The target was a type II toxin-antitoxin system RelE/ParE family toxin from Sphingomonas, possibly a single domain of it.

Target sequence (residues unprefixed): MTGVKIRAAARQDISDIWRYTAQTWGVAQADTYVLAIDDAIMRLARRPQSAPRCDWIRTGYRRMKAGAHYVFARVEGDRVVIIRVLHERMNLPEHLDDEDPDPSG

Starting antibody Fv (heavy chain H:, light chain L:, each numbered sequentially): VH: QVQLQESGPGLVAPSQSLSITCTVSGFSLTSNNVNWVRQPPGKGLEWLGMIQDGGKTHYNSALKSRLSISKDNSKSQVFLKMNSLHTDDTARYYCARMTPFSLAYWGQGTTLTVSS VL: DIVLTQSPASLSASVGETVTITCRASGNVGVFLAWYQQKQGKSPQLLVYYADNLEDGVPSRFSGSGSGTQYSLKINSLQPDDFGSYYCQHGKKPPITFGGGTKLEIK

Folding the sequences together gives this model.
């Protein structure tokens, strides 16, 4: 299994998804939904070169669906870097960025 | 097996109160949300409200002054109370378990008739 | 509150035909749209969740599509068992609402 780095922006995305879901639907639904996101990350990490490409959105990116969101990643050396977790209806090119604005989270 | 079963009084006079119990099995009320939905004869589905795993409630905006949802986690029961009944409240009342964002498991429903 | 408007309210069709039912939302519900089938005298049954995902056991002749505020349920090659009522439902946030329903009758 390839190593995984979750960028600060992606950690914030997951936290925001959890908080919104918990406030709206309860902790149990939020936990279940974030577990689906974690599962998508692990599927990406297991076979990163087989993950669906999305070069038309951003060159070199791959994505994995998790509920109503996509996990966006790129392969960086011997690891997979999780860039963002974005709602599938967002204007994706405007929300993707290769730089990690805050590696501490 | 996930199961939900409603039980209620069947017939109630106007101006009185309704109390319906949803007894659940195959899942825990401490980790699942339960919803109430009703359907008047020959009409569509109307969401009444829900109780979340932690006990927070949400109600149909038009009915919330008359509705109360509560539960007993240890007895696996969810309760619907509706005050000041009208004949328009005649309907089949369902409880349903919410899986994220949708209602995958429904009880059979119980019929309430509000008539003098 | 988000209002869901279904059309048509009723529809007559023959076995073997293809039908489409629409659901319009008064506000953006994203992918959080579900479809239910209800046969007379029975509880509703989930057909489609997340706008276009089939619930386990639902025949592939059913399909959901749409996003945002415009959604459709399509039933290819109608079977006798498909006649009944159909409802859309949003799950974006409470209060949850249902569409007014579409009654699908045999011609």
């Amino acid at each position: 299994m390839t190593g995984v780095k979750i960028r600060a922006a992606a950690r914030q995305d997951i936290s925001d998804i959890w908080r919104y879901t918990a406030q709206t639907w309860g902790v149990a639904q939020a936990d279940t939904y974030v577990l689906a996101i974690d599962d998508a990350i692990m599927r990406l990490a297991r076979r990163p070169q087989s993950a669906p490409r999305c070069d038309w959105i951003r060159t070199g990116y791959r994505r994995m669906k998790a509920g109503a969101h996509y996990v966006f990643a790129r392969v960086e050396g011997d690891r997979v870097v999780i860039i963002r977790v974005l709602h599938e209806r967002m204007n994706l090119p405007e929300h993707l960025d290769d730089e990690d604005p805050d590696p501490s989270g | 097996q996930v199961q939900l079963q409603e039980s209620g009084p069947g017939l109630v006079a106007p101006s009185q109160s309704l109390s319906i119990t949803c007894t659940v099995s195959g899942f825990s009320l401490t980790s699942n949300n339960v919803n109430w939905v009703r359907q008047p004869p020959g009409k569509g589905l109307e969401w009444l409200g829900m109780i979340q795993d932690g006990g927070k409630t949400h109600y149909n905006s038009a009915l919330k002054s008359r509705l109360s949802i509560s539960k007993d986690n240890s007895k696996s029961q969810v309760f619907l109370k509706m005050n000041s009944l009208h004949t328009d409240d005649t309907a089949r009342y369902y409880c349903a378990r919410m899986t994220p964002f949708s209602l995958a498991y429904w009880g059979q429903g119980t019929t309430l008739t509000v008539s003098s | 509150d988000i209002v869901l408007t279904q059309s048509p309210a009723s529809l007559s069709a023959s076995v073997g035909e293809t039908v489409t039912i629409t659901c319009r939302a008064s506000g953006n519900v994203g992918v959080f749209l579900a479809w239910y089938q209800q046969k007379q005298g029975k509880s509703p049954q989930l057909l489609v969740y997340y706008a276009d995902n089939l619930e386990d056991g639902v025949p592939s002749r059913f399909s959901g599509s749409g996003s945002g505020t415009q959604y459709s349920l399509k039933i290819n090659s109608l079977q006798p068992d498909d006649f009944g009522s159909y409802y859309c439902q949003h799950g974006k946030k409470p209060p949850i609402t249902f569409g007014g329903g579409t009654k699908l009758e045999i011609k």

All structures and outcomes below were computed, and none was measured experimentally.

## Candidate 1

L:Ile96Leu altered a CDR-L3 residue that packed against Trp25. In a word, the prediction was worse. The variant could not be placed reliably on the target, and the swap was dropped. Both side chains are hydrophobic and equal in size, so the branching of isoleucine may have mattered.

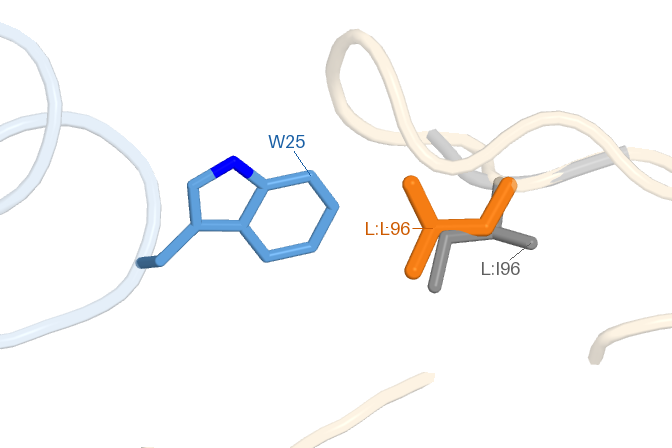
L:Ile96Leu near Trp25, overlaid on the earlier pose, with the old side chain gray, the new one orange and target residues blue. Throughout, dashed lines are the polar contacts of just the one model drawn; the text counts only contacts that most of the models share.

## Candidate 2

L:Tyr50Ile changed a CDR-L2 ring lying against Gly67, and L:Lys92Asn a CDR-L3 residue whose backbone hydrogen-bonded to Trp25. The pair was expected to lower affinity and was discarded. No dependable pose emerged, and neither swap could be singled out.

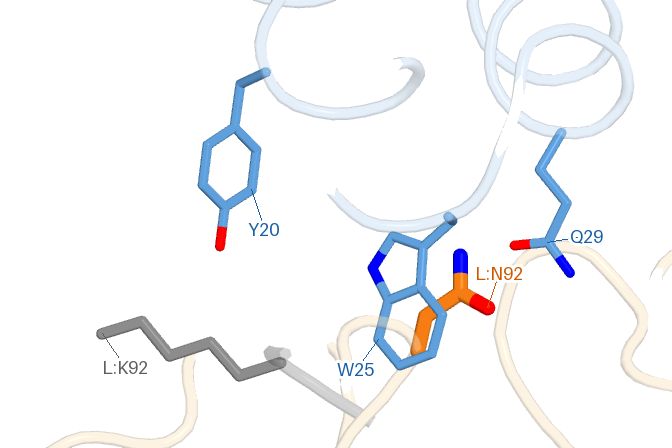
L:Lys92Asn with Tyr20, Trp25 and Gln29, overlaid on the earlier pose.

## Candidate 3

H:Pro100Thr replaced a CDR-H3 proline resting on Thr32. The variant showed reduced predicted binding and was not kept. Its placement was uncertain, leaving no contacts to explain the decline.

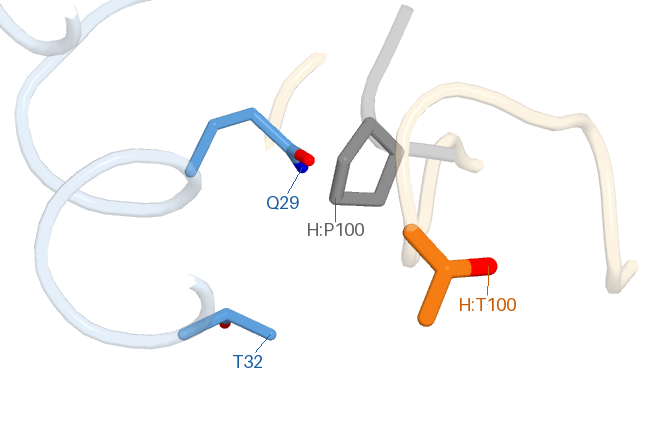
H:Pro100Thr with Gln29 and Thr32.

## Candidate 4

L:Pro94Gln replaced a CDR-L3 proline in contact with Trp25. The predicted verdict was worse, and proline stayed. The binding mode was unresolved, but a long polar side chain may have fitted poorly beside the indole ring.

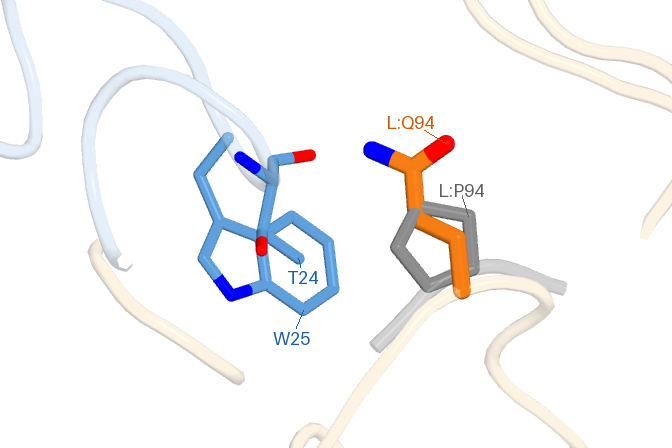
L:Pro94Gln with Thr24 and Trp25, overlaid on the earlier pose.

## Candidate 5

H:Lys56Ser in CDR-H2 and L:Gly91Leu in CDR-L3 changed residues that grazed Gln23 and Trp25, respectively. Together they were expected to weaken binding, and both were dropped. No reliable complex was obtained. Leucine might have crowded Trp25, although it was not tested alone.

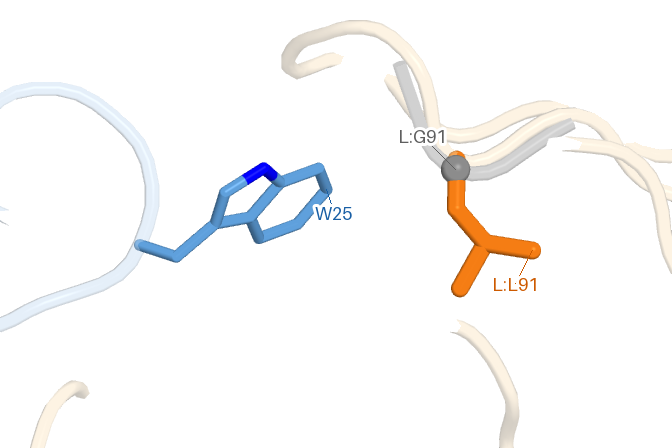
L:Gly91Leu beside Trp25, overlaid on the earlier pose.

## Candidate 6

L:Val31Gly removed a CDR-L1 side chain that leaned on Ala68 and Glu88. The variant showed improved predicted binding and became the best design so far.

The glycine backbone hydrogen-bonded to Glu88. Elsewhere, L:Asn28 met Arg89, H:Asn33 packed against Gln29, and the H:Met98 backbone bonded to Gln29, while L:Lys92 lost its bond to Trp25. Removing the valine probably let the loop settle closer to the target.

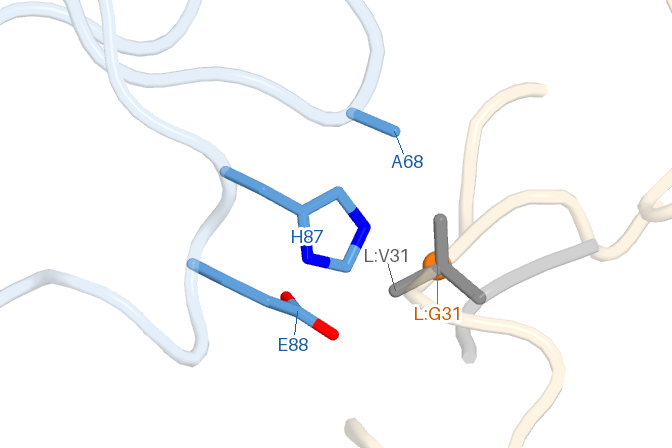
L:Val31Gly with Ala68, His87 and Glu88.

## Candidate 7

L:Tyr50Leu replaced a residue that now contacted Tyr33 and Gly67 and made a backbone hydrogen bond with Lys65. It came with L:Lys93Arg, at a CDR-L3 position skimming Thr24 and Trp25. The prediction was far worse, and neither was retained. The pose was undetermined. As in candidate 2, an aliphatic residue may have been a poor substitute for the flat ring, but both tests included another swap.

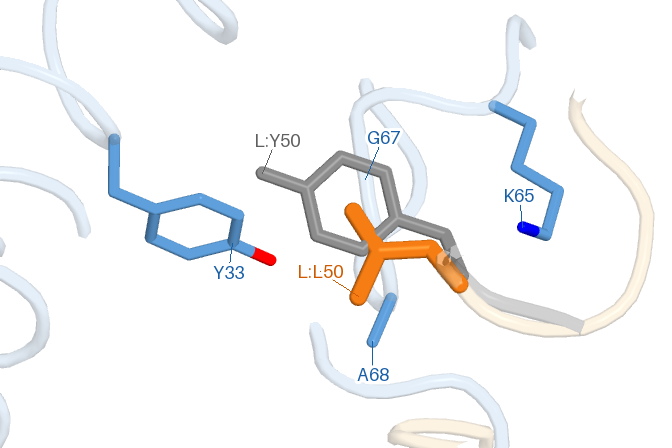
L:Tyr50Leu with Tyr33, Lys65, Gly67 and Ala68, overlaid on the earlier pose.

## Candidate 8

L:Gly30Glu changed a CDR-L1 glycine whose backbone bonded to His87, and L:Lys92Tyr a lysine lightly touching Tyr20 and Trp25. The swaps were expected to lower affinity sharply and were set aside. Without a trustworthy pose, their effects could not be separated.

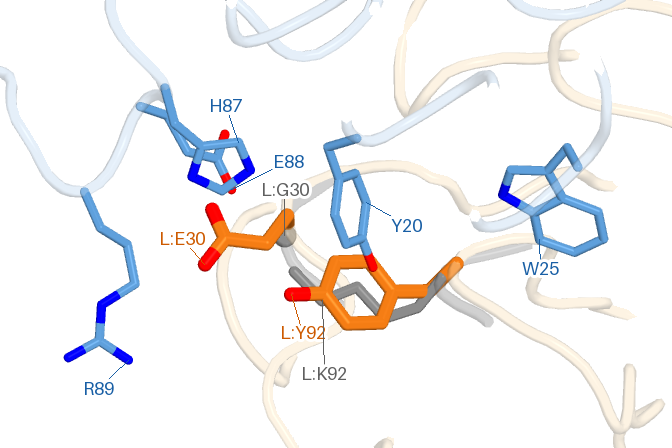
L:Lys92Tyr and L:Gly30Glu with Tyr20, Trp25, His87, Glu88 and Arg89, overlaid on the earlier pose.

## Candidate 9

L:Gly30Tyr altered the same glycine next to His87, while L:Phe32His changed a CDR-L1 ring packed against Ala68. The variant showed greatly reduced predicted binding and was discarded. It did not dock convincingly. Aromatic bulk at L:30 or added polarity at L:32 could have been responsible.

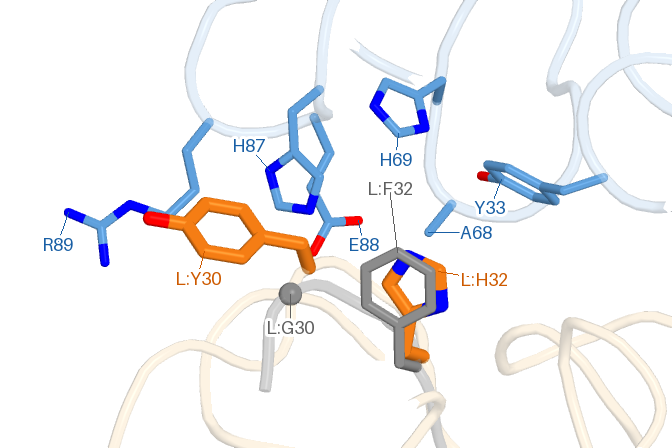
L:Phe32His and L:Gly30Tyr with Tyr33, Ala68, His69, His87, Glu88 and Arg89, overlaid on the earlier pose.

## Candidate 10

L:Gly30Glu, at the His87 contact, was paired with L:Asn53Asp, at a CDR-L2 position just reaching Lys65. In a word, the prediction was better, and this became the best design so far.

L:Glu30 packed against His87 in place of the backbone bond, and L:Asp53 formed a salt bridge with Lys65. Acidic side chains plausibly suited these histidine and lysine neighbours, though the comparison could not divide the credit.

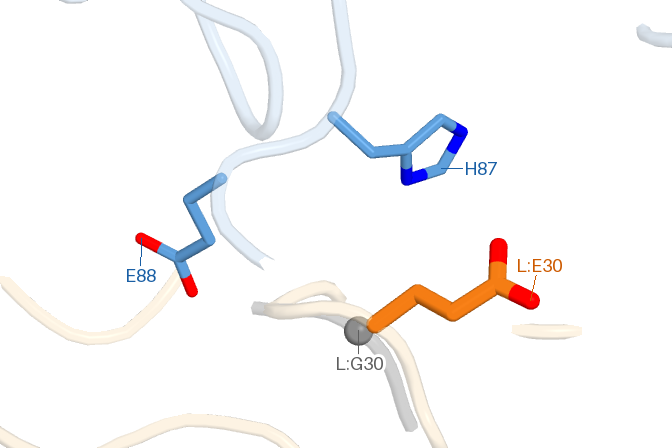
L:Gly30Glu with His87 and Glu88.

## Candidate 11

L:Lys92Tyr was tested alone, at a lysine whose backbone now bonded to Tyr20. It was expected to reduce affinity substantially, so lysine stayed.

The tyrosine only brushed Tyr20, Thr24 and Trp25. H:Asn33 lost contact with Gln29, although L:Glu30 gained a hydrogen bond to His87. The rigid ring may have held the loop away from Tyr20, which would also make it the likelier cause of the decline in candidate 8.

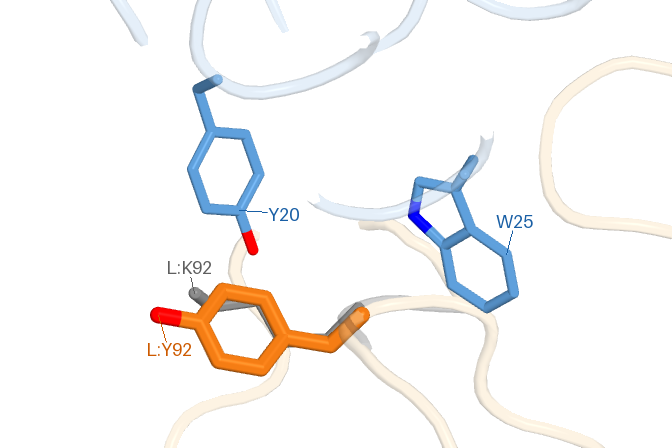
L:Lys92Tyr with Tyr20 and Trp25.

## Candidate 12

H:His58Asn changed a CDR-H2 residue in marginal contact with Thr24, and H:Pro100Glu replaced the proline against Thr32. The variant showed improved predicted binding and was carried forward as the best design so far.

H:Asn58 made no persistent contact, and H:Glu100 only grazed Gln29. However, H:Gln52 and H:Lys56 gained hydrogen bonds to the backbone of Gly26 and Gln23, respectively, and L:Phe32 reached Tyr33. The H:Asn33 packing and H:Met98 bond to Gln29 disappeared, as did L:Asp52 packing against Lys65. The benefit therefore seemed indirect, perhaps a reseating of the loops, and could not be assigned to either swap.

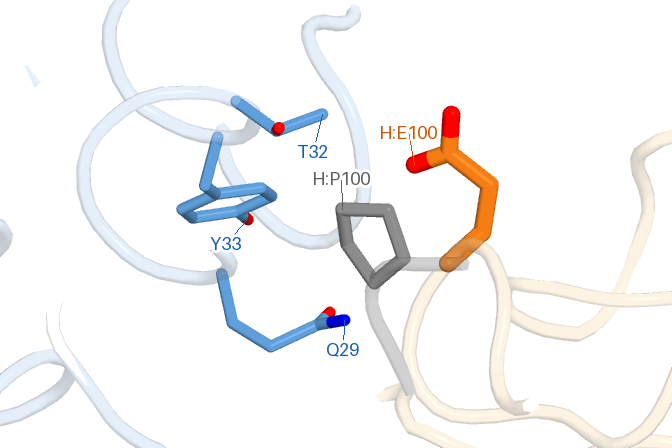
H:Pro100Glu with Gln29, Thr32 and Tyr33.

## Candidate 13

H:Asn33Arg replaced a CDR-H1 residue bonded to the Trp25 backbone, and H:Phe101Ile a CDR-H3 ring nestled against Thr21, Trp25 and Tyr33. The predicted result was far worse, and both were dropped. No credible pose remained. Arginine may have been too long to keep the bond, or isoleucine unable to replace the aromatic packing.

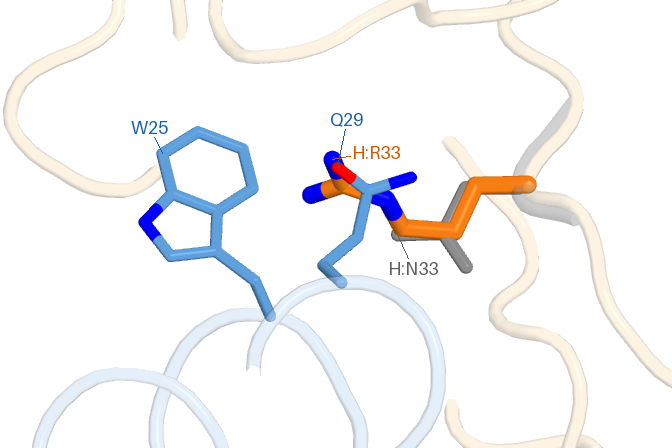
H:Asn33Arg with Trp25 and Gln29, overlaid on the earlier pose.

## Candidate 14

H:Asp53Val changed a CDR-H2 aspartate that touched Ala28 and hydrogen-bonded to its backbone. The swap was expected to lower affinity and was not kept. Valine preserved the packing but has no side-chain acceptor, so the missing bond was the likely cost.

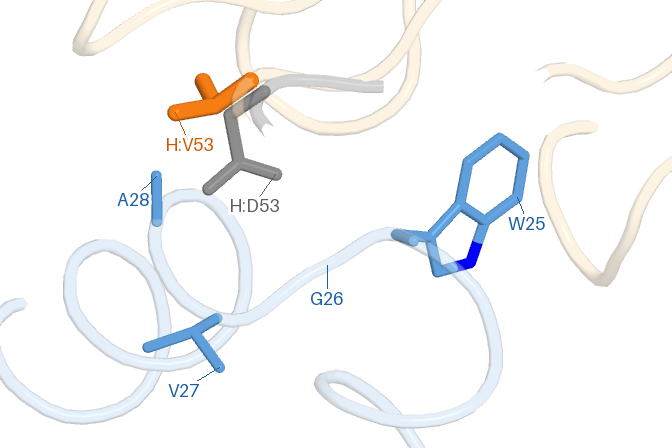
H:Asp53Val with Trp25, Gly26, Val27 and Ala28.

## Candidate 15

L:Asp53Asn restored the original residue at the salt bridge with Lys65. The variant showed essentially unchanged predicted binding, and aspartate was retained. Asparagine hydrogen-bonded to Lys65 instead. The charge thus appeared dispensable, hinting that L:Glu30 had contributed more in candidate 10.

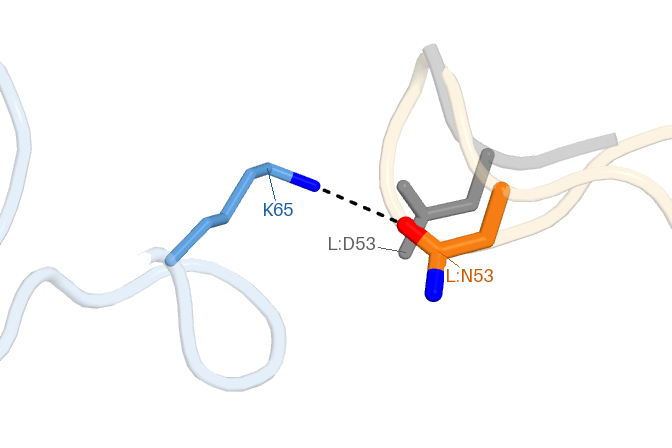
L:Asp53Asn with Lys65.

## Candidate 16

H:Lys56Gln changed the lysine bonded to the Gln23 backbone, and L:Asp53Thr the aspartate paired with Lys65. In a word, the prediction was neutral, and neither was adopted. Both new residues made only faint contact with those partners, suggesting that the original interactions added little.

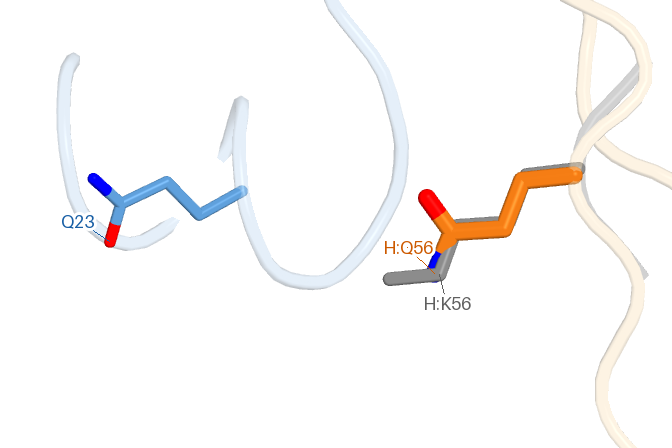
H:Lys56Gln with Gln23.

## Candidate 17

L:Pro94Ser replaced the proline, which by then lay against Thr24 and Trp25. It was expected to leave affinity about intact, and the best design so far stood.

Serine kept the Trp25 contact. The L:Gly91 backbone gained a bond to Trp25, L:Phe32 met His69, and L:Lys92 packed against Tyr20, perhaps offsetting the lost Thr24 packing. Given the earlier glutamine result, compactness may have mattered more than the proline ring, though the backgrounds differed.

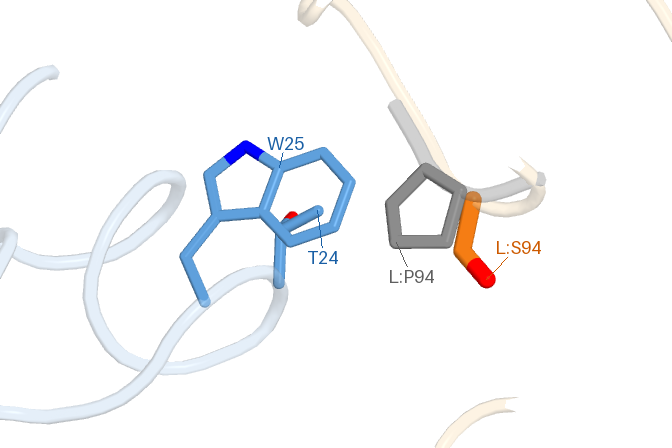
L:Pro94Ser with Thr24 and Trp25.

## Final design and target preferences

The best design overall was candidate 12, carrying L:Gly30Glu, L:Val31Gly, L:Asn53Asp, H:His58Asn and H:Pro100Glu. Its interface was modelled with confidence, and its predicted binding was far better than that of the starting Fv.

Final sequence: VH: QVQLQESGPGLVAPSQSLSITCTVSGFSLTSNNVNWVRQPPGKGLEWLGMIQDGGKTNYNSALKSRLSISKDNSKSQVFLKMNSLHTDDTARYYCARMTEFSLAYWGQGTTLTVSS VL: DIVLTQSPASLSASVGETVTITCRASGNVEGFLAWYQQKQGKSPQLLVYYADDLEDGVPSRFSGSGSGTQYSLKINSLQPDDFGSYYCQHGKKPPITFGGGTKLEIK

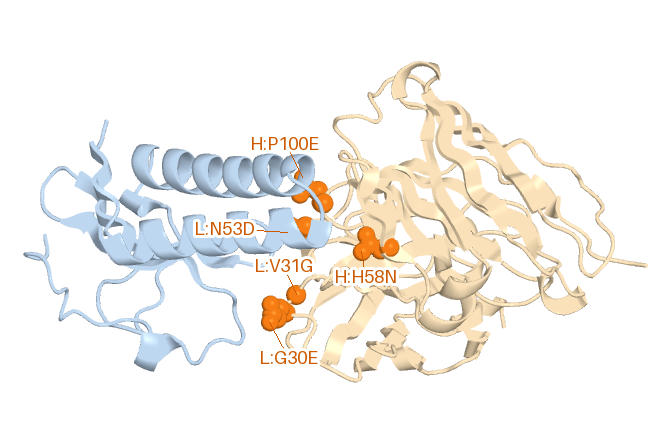
The final complex, with the target pale blue, the binder pale orange and side chains differing from the start shown as orange spheres.

The predictions favored a close, largely hydrophobic enclosure for Trp25, formed by H:Met50, H:Gln52, H:Met98, H:Phe101, L:Pro94 and L:Ile96. Isoleucine was preferred to leucine at L:96, and proline or serine to glutamine at L:94. The target backbone from Thr24 to Ala28 was met by the polar side chains of H:Asn33, H:Gln52 and H:Asp53, and a hydrophobic replacement at H:53 was unfavorable.

Aromatic residues at H:101, L:32 and L:50 covered Tyr33 and its surroundings. Every candidate that replaced one fared worse, though always with a second swap. Near His87 and Glu88, the predictions favored glycine at L:31 and, less certainly, glutamate at L:30. Near Tyr20, they favored lysine at L:92 and strongly disfavored tyrosine. At H:100, threonine was unfavorable, whereas glutamate was accepted alongside H:Asn58. L:Asp52 and L:Asp53 formed salt bridges with Lys65, but L:53, like H:56, tolerated neutral polar residues with little predicted change.